# Mutating a nanobody against a cyanobacterial PIN domain

The nanobody covered a patch of helices and loops toward the C-terminal end of a PIN domain-containing protein from Cyanophyceae, where aromatic and charged side chains lay beside accessible backbone. Nothing here was measured: the structures and the effects on binding were all predicted.

Target sequence: MYILDTDHVSLLLEDQPRVKAKTAERARDLAITIVTVQELFNGWIGRLNDPAEANRQVILYTKLSTVVRYVKKTVVLDFDEFADRQFRQMLTTYPQLRKNRLQKDMRIASIALALDATVVTRNYRDFSQVPNLRFEDWSVEDNF

Starting nanobody: EVQLVESGGGLVQAGGSLRLSCVASGISLGNGPLAWYRQPPGNERDWVATIYGDKTFYADSVKGRFTVSRDNAKNTLYLQMNSLEPEDTATYYCWDNRNSIWGQGTLVTVSS

The two are predicted to dock like this:
Amino acid sequence: MYILDTDHVSLLLEDQPRVKAKTAERARDLAITIVTVQELFNGWIGRLNDPAEANRQVILYTKLSTVVRYVKKTVVLDFDEFADRQFRQMLTTYPQLRKNRLQKDMRIASIALALDATVVTRNYRDFSQVPNLRFEDWSVEDNF
Amino acid sequence: EVQLVESGGGLVQAGGSLRLSCVASGISLGNGPLAWYRQPPGNERDWVATIYGDKTFYADSVKGRFTVSRDNAKNTLYLQMNSLEPEDTATYYCWDNRNSIWGQGTLVTVSS
């Protein structure tokens, strides 16, 4: 199973060629998390509520609609009790992962560890810090 | 047999240098993510460095002192450790992310 992080979902929705090709190849074994759904919606809702963006409403609602259509056709993994136990144990064992900026990525990592899944990400520095976690980058060639 | 074997550990004085090697057998390391971790005595494993393709990443505690590299022709991952301090004392492990395999570890002891 492959879990796209938020950045890779954004690349896919912008038709980045390598990510698009790789997701088509792995379509039967692909998921996103509820954490990524939260991040995508927060991003576009935040911009829709920004007074500086008041003259871009059609573009912003179109982007939000694209996210909705993608989520409706995609496997979305929950942050359940098993993922939460993995998350809390990980932060207890590795206190360096408690940094506020890491918390959403650590929840994604915890879902991936609970399912023995591979995270698809460009954030090598943050995910490298999680022992036993597999990750790949579908935006670059020669790794797969 | 598929295994990773670290070597190059030992006793070194503070300020000294060591080069660790991690040789893979039964598998190819490739261009996937490879990492070094270290386990100080009585503590958990901490991330040290990662190489993925041409990109390298370091923990703040080793940045500027340690260099990770790989030689795919020799199927070997390296860690060059310079300006060693007593706090660098640990068992060092290599990690092959693609194959989910740990090495057996090599002990580095830095004396004052």

Numbering runs sequentially along each chain, without an antibody scheme. Every mutation was in the nanobody, and each mutant was built on and compared with the best design so far, the working design.

## Arg98 to Lys

Arg98 in CDR3 only grazed the target's Arg134, Asn143 and Phe144. For the Lys mutant, we'd expect weaker binding than the working design's. Lysine kept the charge but held no lasting contact, so arginine's reach or flat guanidinium group may have mattered. Arg98 stayed.

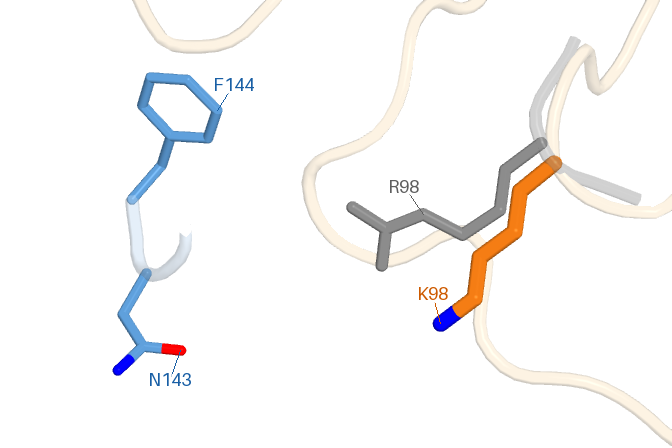
Arg98 to Lys near target Asn143 and Phe144, with the old side chain gray, the new one orange and target residues blue. Here and below, any dashes link polar atoms that lie close in one sampled model; the text follows the consensus of the predictions, so the two can differ.

## Ser100 to Asn

Ser100 in CDR3 hydrogen-bonded to the target's Arg134. Taken alone, the Asn mutant was predicted to bind more tightly, and it became the working design. Asn100 gave up that bond and rested against target Asn132. Nanobody Tyr37 gained a hydrogen bond to the target's Gln129 backbone, while Trp95 reached target Pro131 and Leu133, suggesting a snugger fit along this loop.

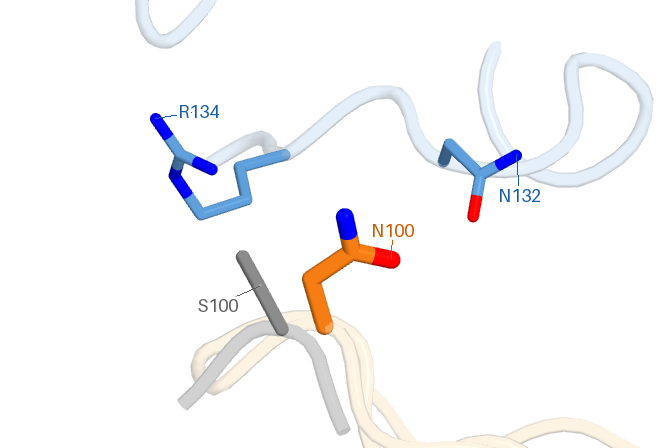
Ser100 to Asn with target Asn132 and Arg134.

## Asn31 to Gln and Tyr58 to Trp

Asn31 in CDR1 lay against target Asn143, and Tyr58 in CDR2 hydrogen-bonded through its backbone to target Arg125. Following these mutations, the nanobody was predicted to bind more strongly, and both were kept. The longer Gln31 also reached Phe144, Trp58 preserved the backbone bond, and nanobody Thr50 lost its packing against target Ser128. The extra reach may have helped, but neither mutation was tested separately.

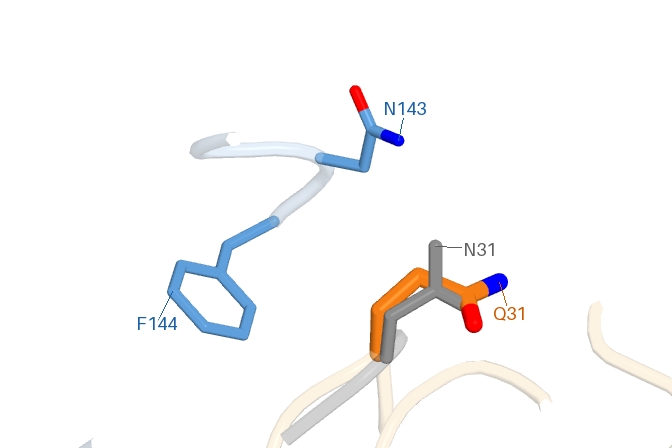
Asn31 to Gln with target Asn143 and Phe144.

## Thr50 to Tyr, Tyr52 to Leu and Asn97 to Asp

In CDR2, Thr50 hydrogen-bonded to target Ser128, while Tyr52 nestled against target Tyr124, Phe135, Glu136, Asp137 and Phe144 and hydrogen-bonded to the Asp137 backbone. Asn97 in CDR3 bonded to the target backbone at Leu133 and Phe135, and leaned on Arg134 and Phe135.

We'd expect far weaker binding from this mutant, which was dropped. It had no reliable docked position. All three mutations altered hydrogen-bonding side chains, so none could be singled out.

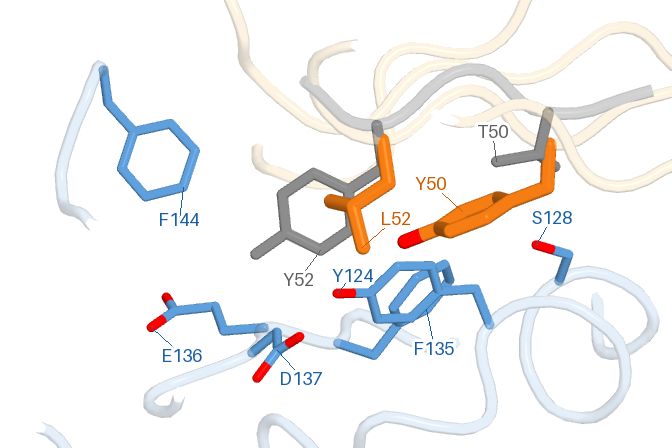
Tyr52 to Leu and Thr50 to Tyr, overlaid on the earlier pose, with target Tyr124, Ser128, Phe135 and Asp137.

## Thr50 to Ser and Tyr52 to Phe

These mutations trimmed a methyl from the residue bonding to target Ser128 and a hydroxyl from the one bonding to Asp137. The mutant was predicted to bind far less tightly, and it was discarded. Its placement on the target was uncertain, and either trim could have been responsible.

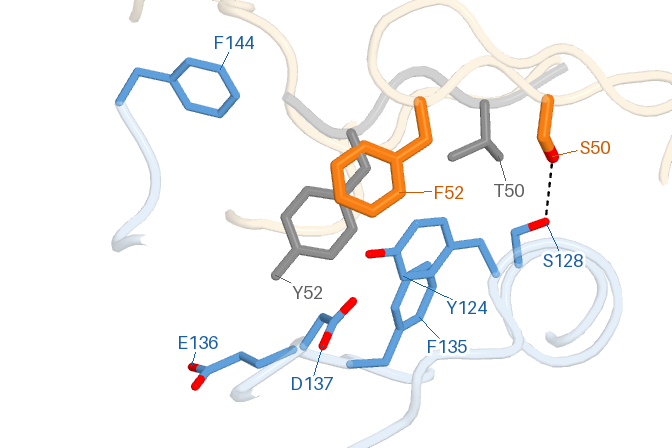
Tyr52 to Phe and Thr50 to Ser with target Tyr124, Ser128, Phe135 and Asp137.

## Gly32 to Tyr

Gly32 in CDR1 just brushed target Phe144. Following the mutation, predicted binding was much weaker, so glycine stayed. Tyr32 met target Asn143, but nanobody Gln31 lost Phe144, Tyr52 lost Glu136, and Tyr37 lost its bond to Gln129. The bulky ring probably nudged its neighbors out of place.

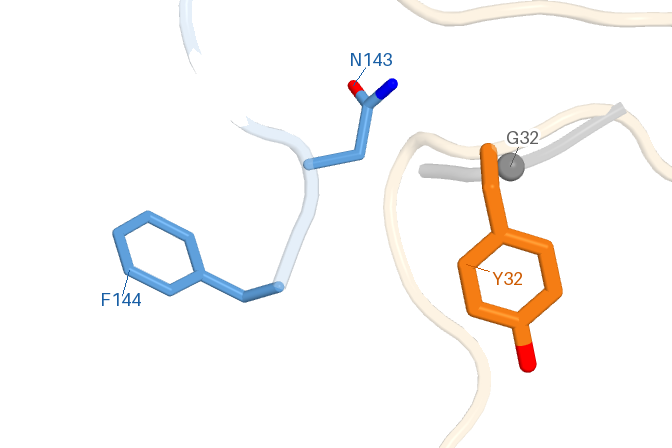
Gly32 to Tyr with target Asn143 and Phe144.

## Tyr52 to Phe

This time the only change was removing the hydroxyl from Tyr52, the residue bonded to the target's Asp137 backbone. We'd expect much weaker binding, and the mutant was set aside. No convincing complex emerged despite the intact ring, pointing to the hydroxyl as an anchor. That loss could also account for the Ser50 and Phe52 result.

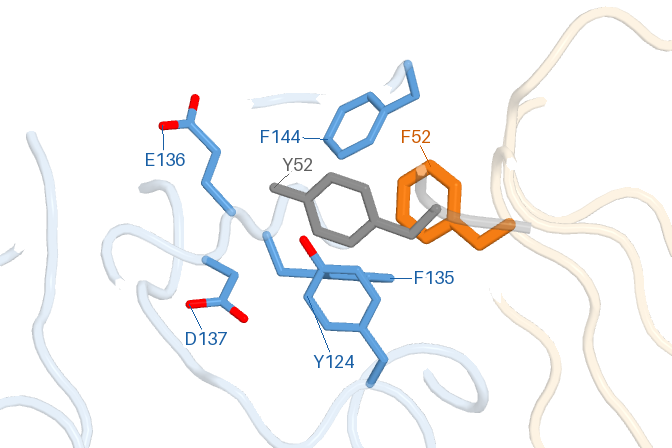
Tyr52 to Phe with target Tyr124, Phe135, Asp137 and Phe144.

## Tyr52 to Arg

Tyr52 lay against the target's acidic Glu136 and Asp137 as well as its aromatic rings. The Arg mutant was expected to bind far less tightly, so tyrosine remained. Its docking was unresolved. A complementary charge on a flexible chain apparently could not replace a rigid ring with a well-placed hydroxyl.

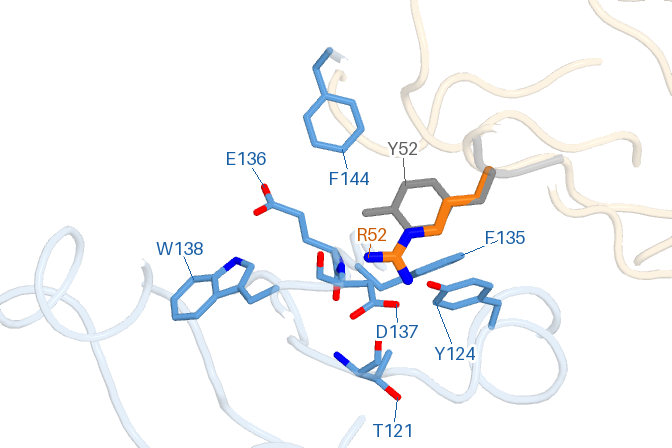
Tyr52 to Arg, overlaid on the earlier pose, with target Tyr124, Phe135, Glu136 and Asp137.

## Arg98 to Thr

In the working design, Arg98 skimmed target Arg134 and Phe144. Following the change to Thr, modelled binding was far weaker, and Arg98 was retained. The mutant had no dependable binding position, an effect those faint contacts did not explain.

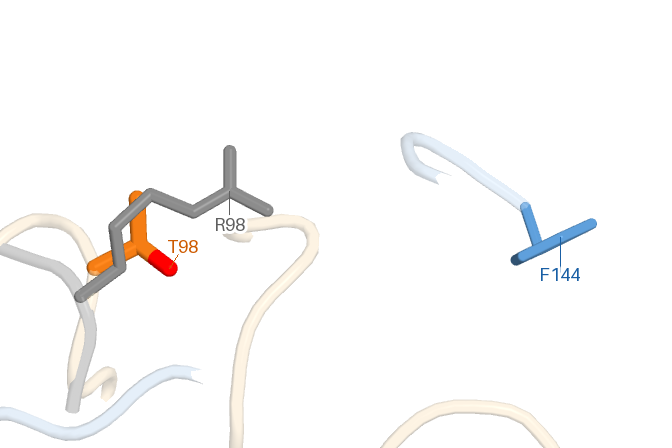
Arg98 to Thr with target Phe144.

## Tyr52 to Asn

This mutation put a small amide in place of the ring touching target Tyr124, Phe135 and Phe144. We'd expect far weaker binding, and it was not kept. The mutant could not be placed with confidence. Asparagine can hydrogen-bond, but was probably too short to reach Asp137 or fill the space.

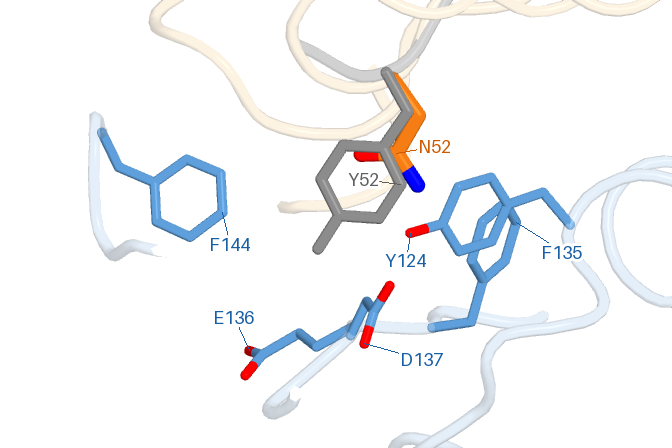
Tyr52 to Asn, overlaid on the earlier pose, with target Tyr124, Phe135, Asp137 and Phe144.

## Gln31 to Asn, Asp54 to Gly and Phe57 to Tyr

Gln31 touched target Asn143 and Phe144. In CDR2, Asp54 had no persistent partner, and Phe57 sat against target Tyr124. This mutant was predicted to bind more tightly, and it became the working design.

The restored Asn31 touched Asp142, Asn143 and Phe144, so glutamine's length was not needed to reach Phe144. Gly54 brushed Phe144, and Tyr57 stayed on Tyr124. Removing a negative charge near an acidic target stretch might have helped, though the three effects could not be separated.

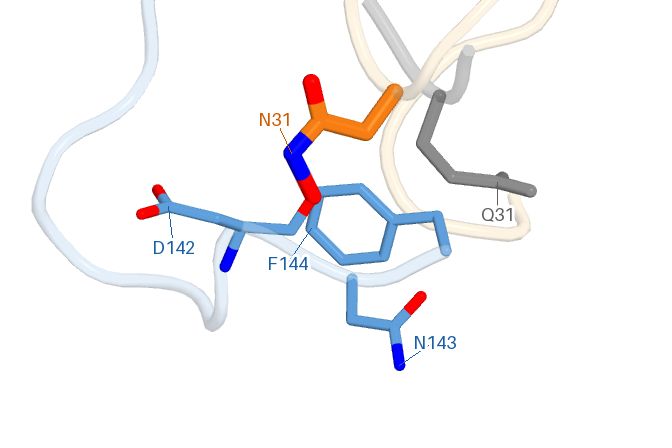
Gln31 to Asn with target Asp142, Asn143 and Phe144.

## Arg98 to Trp

Arg98 now made only a glancing contact with target Arg134. Following the swap to Trp, computed binding was much weaker, and arginine stayed. No trustworthy complex formed. With Lys and Thr also disfavored, arginine may have supported the shape of CDR3, though its contacts left the reason open.

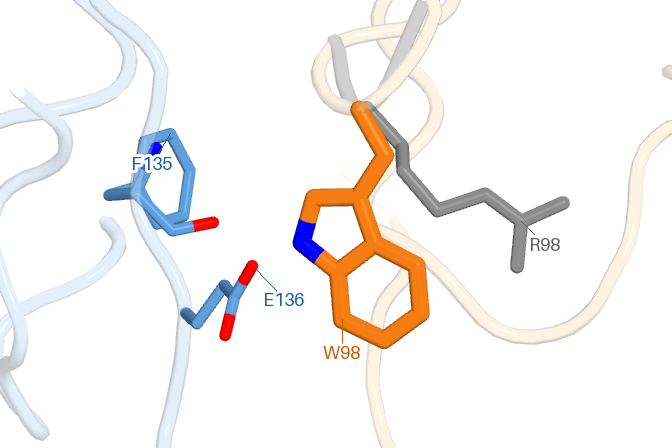
Arg98 to Trp, overlaid on the earlier pose, with target Phe135 and Glu136.

## Pro33 to Phe, Asn97 to Met and Asn100 to Glu

Pro33 in CDR1 rested on target Phe135, Asn97 bonded to the Leu133 and Phe135 backbone, and Asn100 touched target Asn132. We'd expect far weaker binding from this mutant, which was dropped. It found no settled position. Methionine lacks asparagine's hydrogen-bonding amide, but added bulk at 33 or charge at 100 could also have hurt.

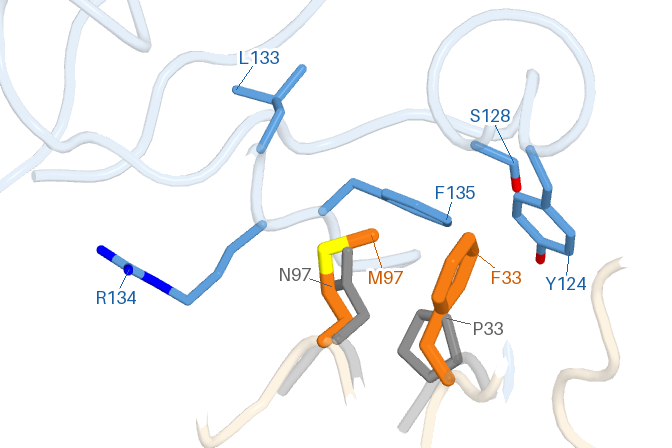
Asn97 to Met and Pro33 to Phe, overlaid on the earlier pose, with target Leu133, Arg134 and Phe135.

## Thr50 to Ala and Asn97 to Tyr

Thr50 bonded to target Ser128, and Asn97 to the backbone on either side of target Arg134. The mutant was expected to bind far less tightly, and neither mutation was kept. Its docking was doubtful, plausibly because alanine lacked the hydroxyl, tyrosine could not fit like a compact amide, or both.

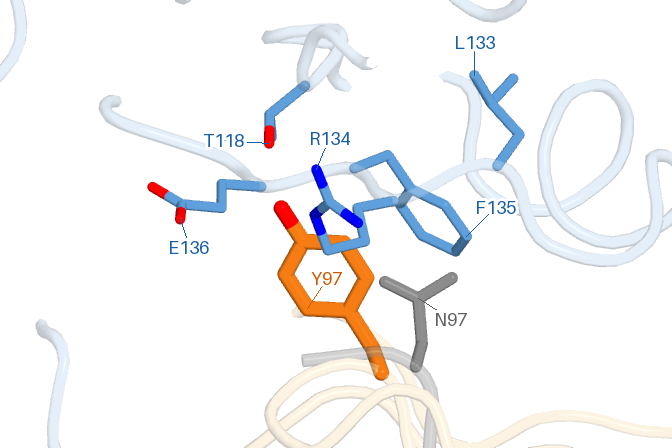
Asn97 to Tyr, overlaid on the earlier pose, with target Leu133, Arg134 and Phe135.

## Gly53 to Arg and Gly54 to Ala

Both CDR2 glycines lightly touched target Phe144. Following these mutations, predicted binding was far weaker, so the glycines stayed. Yet Arg53 formed a salt bridge with target Asp142, bonded to the Asp137 and Glu141 backbone, and touched Val140, while Ala54 made no lasting contact. Nanobody Thr50 regained packing on Ser128, and Tyr37 lost a bond to the target's Val130 backbone. These contacts did not explain the drop; the turn may have needed glycine's flexibility.

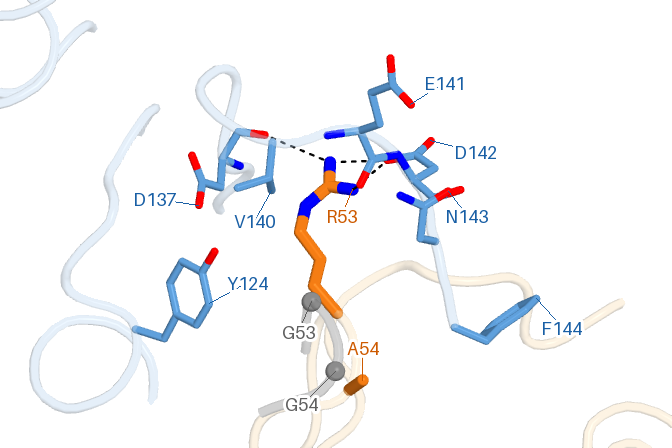
Gly53 to Arg and Gly54 to Ala with target Asp137, Val140, Glu141, Asp142 and Phe144.

## What this target wants from a binder

The best design carried Asp54 to Gly, Phe57 to Tyr, Tyr58 to Trp and Ser100 to Asn. It was predicted to bind far better than the starting nanobody, with a confidently modelled interface.

Final nanobody: EVQLVESGGGLVQAGGSLRLSCVASGISLGNGPLAWYRQPPGNERDWVATIYGGKTYWADSVKGRFTVSRDNAKNTLYLQMNSLEPEDTATYYCWDNRNNIWGQGTLVTVSS

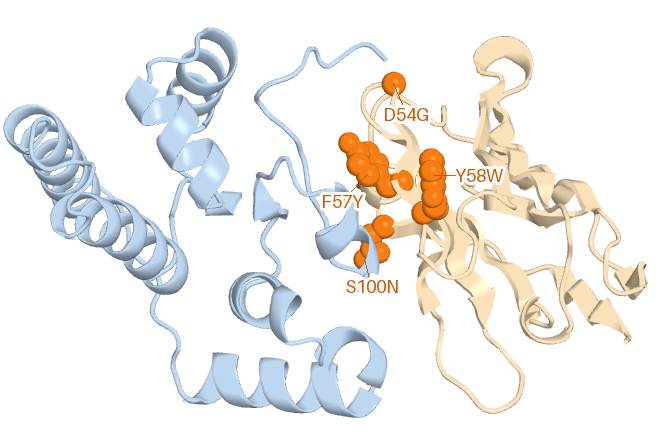
The final complex, with the target pale blue, the nanobody pale orange and side chains differing from the start as orange spheres.

The predictions favored tyrosine at nanobody position 52, with its ring among the target's aromatics and a hydrogen bond to the Asp137 backbone. They also favored arginine at 98, glycine at 32 and asparagine at 100, beside target Asn132. Small polar Thr50 and Asn97, compact Pro33 and the glycines at 53 and 54 looked worth keeping, although each was changed only in combination.

Other nanobody residues completed the modelled interface. Aromatic Tyr37, Trp47, Tyr57, Trp95 and Trp102 lined the target from Tyr124 to Leu133, Asp60 formed a salt bridge with target Arg125, Glu44 and Asp46 met target Thr93, Tyr94 and Gln96, and Asn31 touched the target's tail.

The predictions argued against bulk at position 32, against even conservative swaps at 52 and 98, and against assuming that extra contacts make a better design.